# Reshaping a minibinder against Enterococcus TdcF

A tyrosine on a helix of our target, the Enterococcus TdcF protein, offered a binder two things: an aromatic ring to lean against and a hydroxyl for hydrogen bonding.

The target sequence: MSDKLVQPVGPYSLVRRAGSLLFVSGQLGIDPQTNQLVGGVEKQLSLAIQNVQRILASEGAALSDVVKTTVLLADMDDFKTVNDLYAIYFKEPYPARSTYAVKTLPLHARVEIEVIAQCNE

The starting minibinder, 67 residues long: LKLLGVTLELKEVNGRKYIKITLRYRDEKTGRIIDFPVIIPADDDDGDKEYLVIPHKNMTVDVYVIN

Folding the sequences together gives this model.
């Protein structure tokens, strides 16, 4: 499993467990095979969520365990597109969510997502 | 993780079409069932496309249109 995770490029963990909570570092739409950012906000969000899913799975958790998301955008004009795709990935009961635009994201990404999940193990 | 199955659904949200591929796994340590959705744009699919889905061990898929 770990050979398909996008590795940290700095002084942070992909995931930290604190009791029953898993704190997952912000993920970008980086292809774990090529280590390259993919083009387009839809592909970036989909792949960022897949990267979150892989990290959660390494801790025995699933996307359904996510209780909080933070979605960072390079441009709020992408909100509708991001929200539509997000609604296919996340189901009721929905995580609590913050969404906001930032000046720049790493690698000039268009979207970044971080999550907190609740999973005992 | 042990792959148990793969499903594919055509989704439409606000006039945009997607395919949702769900990989279903069992976590062999806990016995838990874990669904791993992957969503791909499918804007030109009128419901007549056939897809080849090739899942891999590491929760990745390759998807091809075969018609």
């Amino acid at each position: 499993m770990s050979d398909k995770l996008v590795q940290p490029v700095g002084p942070y963990s992909l995931v930290r467990r604190a009791g029953s909570l898993l704190f997952v570092s912000g993920q970008l739409g980086i292809d774990p095979q090529t280590n390259q950012l993919v083009g387009g906000v839809e592909k970036q969000l989909s792949l960022a969520i897949q990267n979150v899913q892989r990290i959660l799975a390494s801790e025995g958790a699933a996307l359904s365990d996510v209780v909080k998301t933070t979605v960072l955008l390079a441009d709020m004009d992408d909100f509708k597109t991001v929200n539509d795709l997000y609604a296919i990935y996340f189901k009721e009961p929905y995580p609590a969510r913050s969404t906001y635009a930032v000046k720049t994201l790493p690698l000039h990404a268009r979207v970044e997502i971080e999550v907190i999940a609740q999973c005992n193990e | 993780l042990k792959l148990l199955g793969v499903t594919l659904e055509l989704k439409e949200v606000n006039g945009r079409k997607y395919i949702k591929i769900t990989l279903r796994y069992r976590d062999e340590k806990t016995g838990r069932i874990i669904d791993f959705p992957v969503i791909i744009p499918a804007d030109d699919d009128d419901g007549d496309k056939e897809y080849l889905v090739i899942p891999h061990k590491n929760m990745t898929v390759d998807v091809y249109v075969i018609n």

Every structure here was model-generated, and every binding effect was predicted rather than measured.

That tyrosine was Y89, and the binder's third strand ran past it, reaching from target D65 to target S46. The first two strands covered target I88, while the fifth met target R54. Each round altered the parent sequence, meaning the best design up to that point.

## Round 1: T60F

We began with T60F, which ranked worse. On the fifth strand, threonine had only grazed target Q33 and R54. The phenylalanine variant could not be placed reliably, so the cause remained unclear.

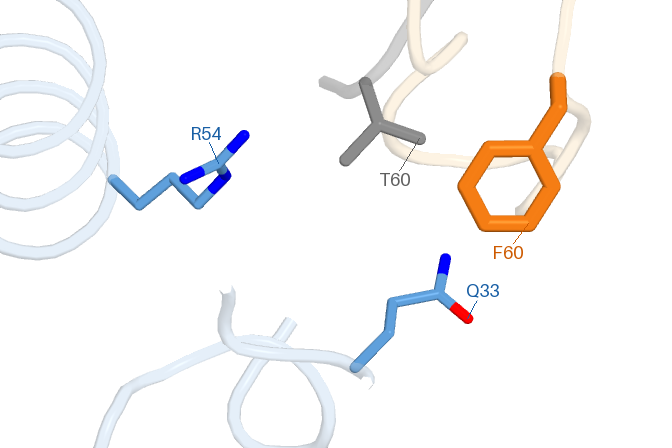
T60F overlaid on the earlier pose, with the old side chain gray, the new one orange, and target Q33 and R54 blue. Here and below, any dashes link polar atoms that lie close in one sampled model; only those that persist from model to model count as bonds in the text.

## Round 2: I34T

With I34T, the ranking stayed about level, and the parent sequence remained. Both third-strand residues rested on target A62, although binder F36 lost contact with target Q50 and R54. Threonine's branched shape may have stood in adequately for isoleucine's.

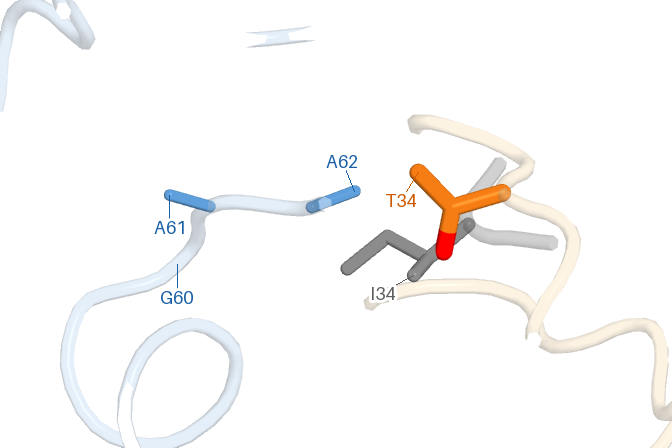
I34T beside target G60, A61 and A62.

## Round 3: I39D

I39D was predicted to destabilize the complex. This third-strand isoleucine had nestled against target L85, I88 and Y89. Aspartate hydrogen-bonded to target S46 and Y89 but gave up L85, and those bonds probably could not repay the cost of putting a charge in greasy surroundings.

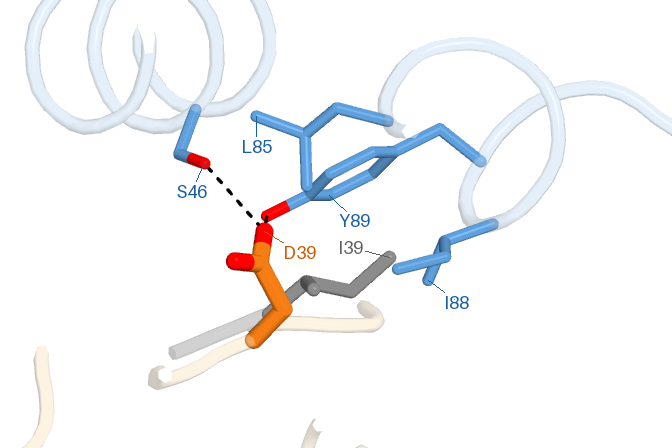
I39D among target S46, L85, I88 and Y89.

## Round 4: K57L

K57L made little difference to predicted binding and was not kept. Neither residue at this fourth-strand position engaged the target consistently, and contacts gained and lost elsewhere may have balanced out.

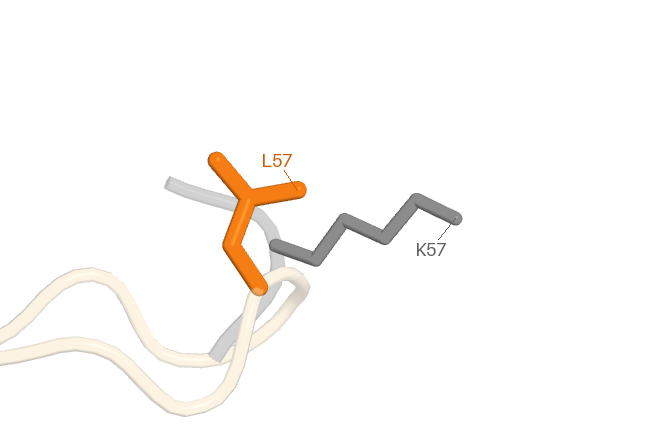
K57L, with no target residue near enough to draw.

## Round 5: K20Q and D27T

K20Q and D27T, both on the second strand, together improved the modelled interface and entered the parent sequence. Glutamine removed a positive charge near target K91, while loosening contact with target I88. Binder position 27 stayed peripheral, but nearby T30 gained a hydrogen bond to target E121. Relief of charge repulsion was a plausible explanation, though neither change was tested alone.

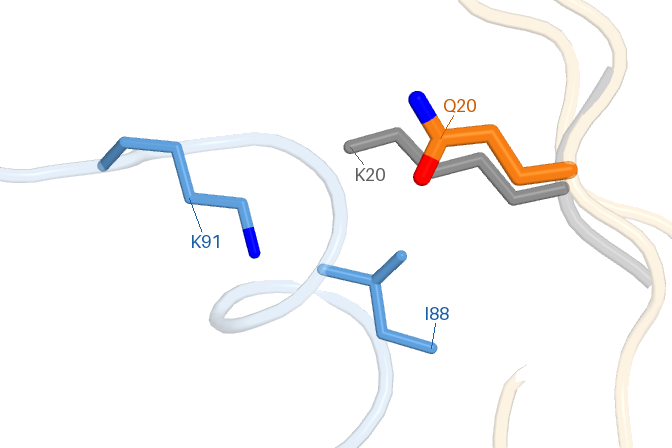
K20Q near target I88 and K91.

## Round 6: T60F

Applied to the new parent sequence, T60F was predicted to bind worse. The ring reached target D3, P32 and Q33, but binder M59 lost its hold on target A57. The added bulk may have disturbed a more useful neighbouring contact.

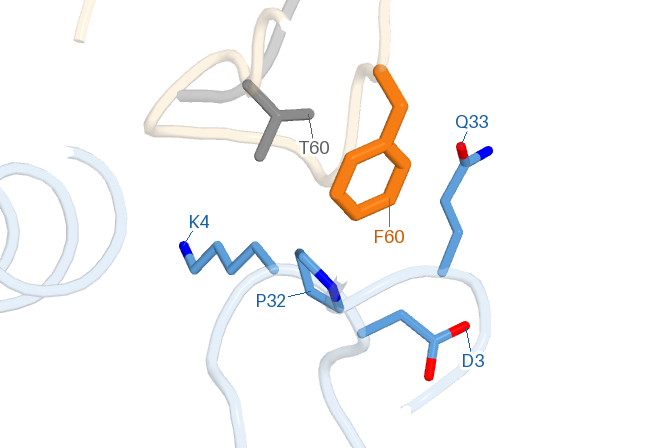
T60F near target D3, K4, P32 and Q33, with the old binder overlaid on the new pose.

## Round 7: Q20Y and V38H

The pair Q20Y and V38H ranked far worse. Locally, things looked reasonable: tyrosine leaned on target I88, and the third-strand histidine added a hydrogen bond to target Q50, which valine had simply touched. However, hydrogen bonds from binder T30 to target E121 and binder M59 to target R54 disappeared, perhaps because the larger residues shifted the fit.

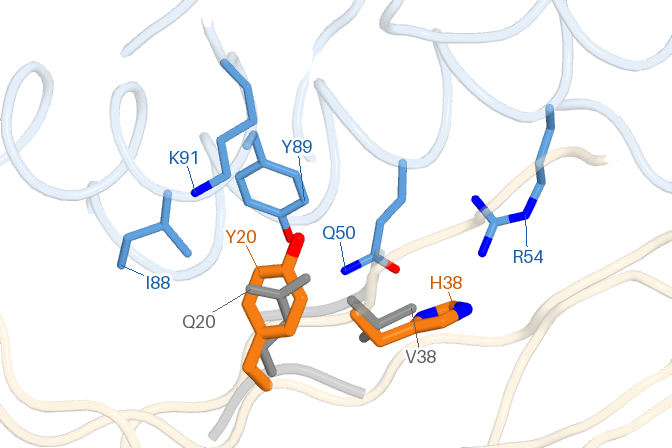
V38H and Q20Y with target Q50, R54, I88, Y89 and K91.

## Round 8: T27V and R32G

Under T27V and R32G, the modelled interface deteriorated sharply. Binder R32, on the third strand, had formed a salt bridge to target D65 and a hydrogen bond to the backbone of target G60, whereas binder T27 had made only glancing contacts. Neither replacement held onto the target. Losing the arginine seemed the likelier cause, though it was not isolated.

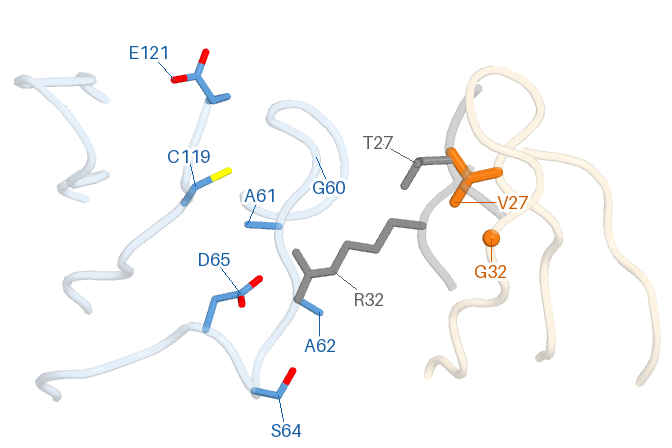
R32G and T27V near target G60, A62, D65 and E121.

## Round 9: T30K and N58G

Two loop changes, T30K and N58G, were predicted to destabilize the complex. Lysine still touched target E121 but lacked threonine's hydrogen bond, so an opposite charge did not guarantee a salt bridge. Glycine gave up contact with target D3, and neighbouring binder M59 loosened too. Either change could have been responsible.

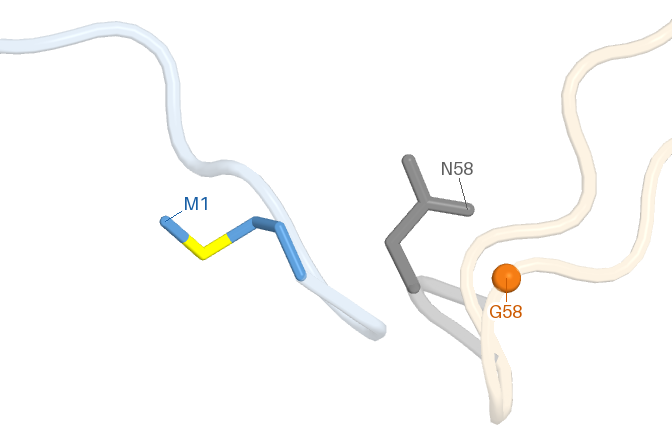
N58G near target M1, with the old binder overlaid on the new pose.

## Round 10: P41I

P41I ranked worse than the parent sequence. On the third strand, proline had just brushed target E42, while isoleucine lay against E42 and K43. Those charged target residues may have been poor company for a larger hydrophobic group.

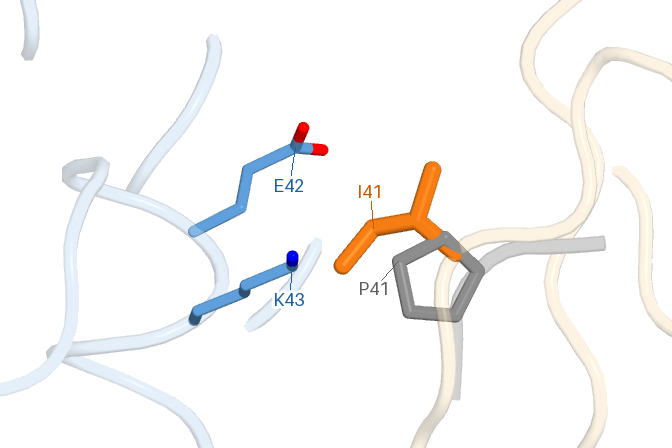
P41I beside target E42 and K43.

## Round 11: L1M

At the binder's amino terminus, L1M left predicted binding essentially unchanged and was set aside. Methionine made fuller contact with target A57 than leucine had, but binder T30 lost its hydrogen bond to target E121, possibly an even trade.

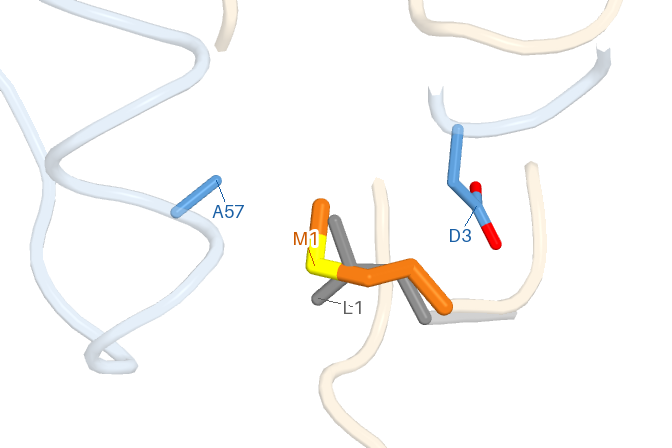
L1M near target D3 and A57.

## Round 12: R32A and K57R

The variant carrying R32A and K57R was predicted to bind much worse. It had no trustworthy placement, so new contacts could not be read. Alanine could not have preserved the salt bridge to target D65, and binder position 57 had tolerated leucine earlier, which again cast suspicion on losing R32.

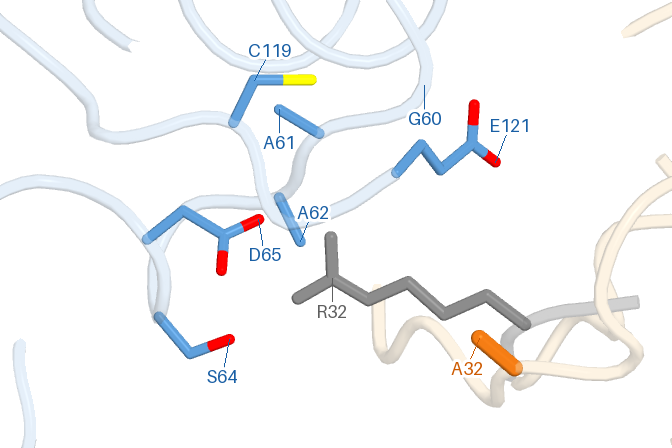
R32A with target G60, A62, D65 and E121.

## Round 13: I34Y and F36K

Combining I34Y with F36K gave a far worse ranking, and the binding geometry became uncertain. Previously, isoleucine had covered target A62, and phenylalanine had lain across target Q50, Q53 and R54. Crowding by tyrosine, loss of the phenylalanine ring or repulsion between lysine and target R54 could each have contributed.

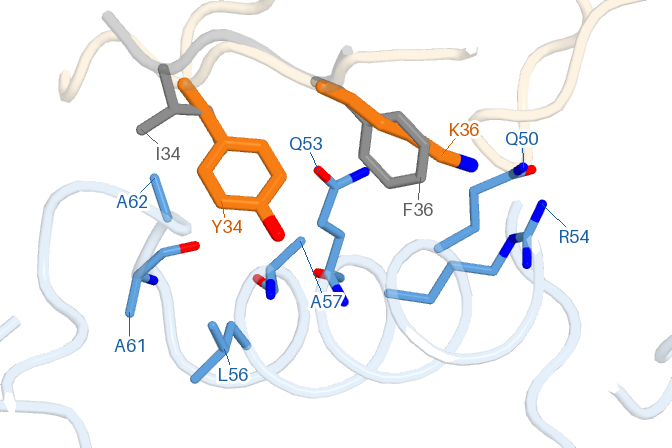
F36K and I34Y overlaid on the earlier pose, near target Q50, Q53, R54 and A62.

## Round 14: M59D

M59D was predicted to destabilize the complex greatly. The fifth-strand methionine had rested on target R54 and A57, with a backbone hydrogen bond to R54. Aspartate kept none of this, suggesting that the spot favored nonpolar packing despite the arginine's positive charge.

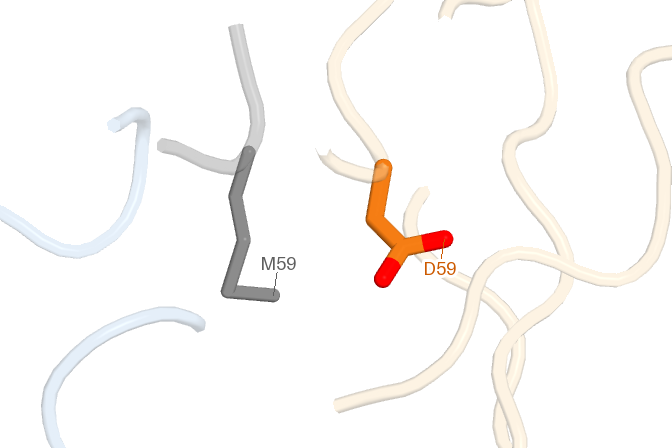
M59D, with the old binder overlaid on the new pose and no target residue within drawing range.

## Round 15: P37L

With P37L, the modelled interface improved greatly, and the change joined the parent sequence. Like proline, this third-strand leucine touched target Y89 and made a backbone hydrogen bond to target Q53. Elsewhere, binder Q20 gained a hydrogen bond to target K91, and binder I34 reached target A57. Leucine may have freed the strand from proline's constraint while offering the tyrosine a hydrophobic partner.

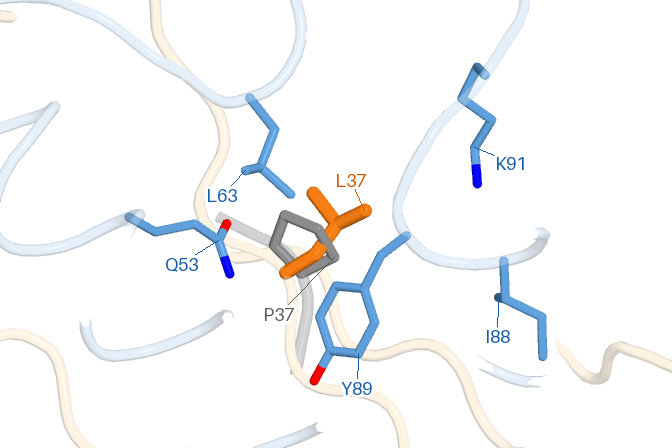
P37L among target Q53, L63, I88, Y89 and K91.

## Round 16: I34E

I34E ranked far worse. Glutamate stayed against target A62 and hydrogen-bonded to target S64, but abandoned target A57, while binder R32 lost its bond to target G60. Since neutral threonine had been tolerated earlier, the charge or extra length probably suited this alanine patch poorly.

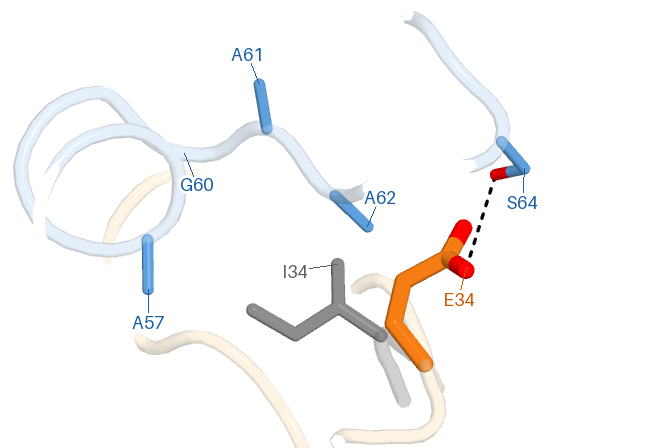
I34E beside target A57, G60, A62 and S64.

## Round 17: L37Q

Predicted binding became much worse with L37Q. Glutamine retained leucine's contacts with target Q53 and Y89, though binder Q20 lost its bond to target K91. Removing proline was apparently not the whole story, and leucine's nonpolar character seemed to matter.

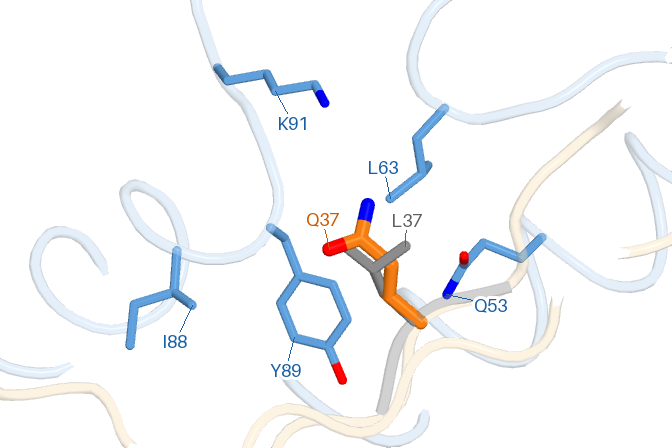
L37Q with target Q53, Y89 and K91.

## Round 18: Q20P and L37N

Together, Q20P and L37N ranked worse. Proline exchanged the hydrogen bond to target K91 for contact with target I88, while asparagine maintained the contacts with target Q53 and Y89. This fitted a preference for leucine over polar amides, although the two effects could not be separated.

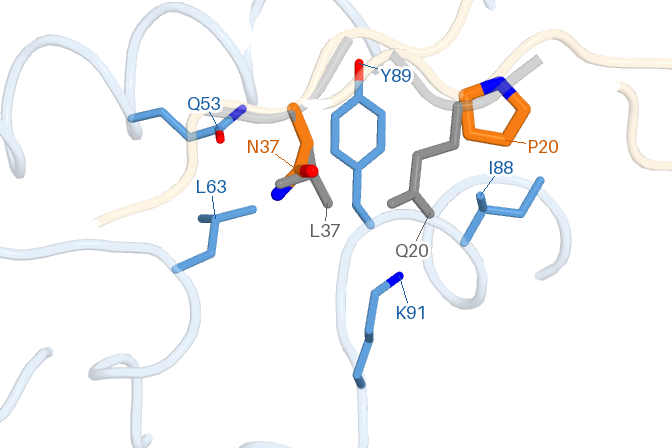
L37N and Q20P near target Q53, I88, Y89 and K91.

## What this target wanted

The best design carried K20Q, D27T and P37L. It ranked far better than the start, and its interface was predicted with confidence.

Its sequence: LKLLGVTLELKEVNGRKYIQITLRYRTEKTGRIIDFLVIIPADDDDGDKEYLVIPHKNMTVDVYVIN

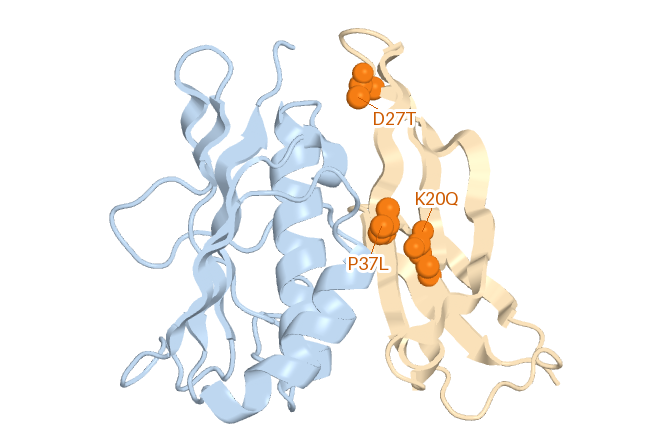
The final complex, with the target pale blue, the binder pale orange, and the K20Q, D27T and P37L side chains as orange spheres.

The predictions favored a largely hydrophobic third strand, with leucine at binder position 37 against target Y89 and isoleucine at 39 against target L85, I88 and Y89. They also favored an uncharged, branched residue at binder position 34 beside target A62, and methionine at 59 over target R54 and A57.

Paired changes gave more tentative support to binder R32 facing target D65, binder F36 across target Q53 and R54, and neutral hydrogen-bonding residues at binder positions 20 and 30, facing target K91 and E121 respectively.

The predictions argued against acidic residues at binder positions 34, 39 and 59, polar amides at 37, and added hydrophobic bulk at 41 and 60. Across these rounds, they rewarded side chains that matched their surroundings more reliably than those that merely added contacts.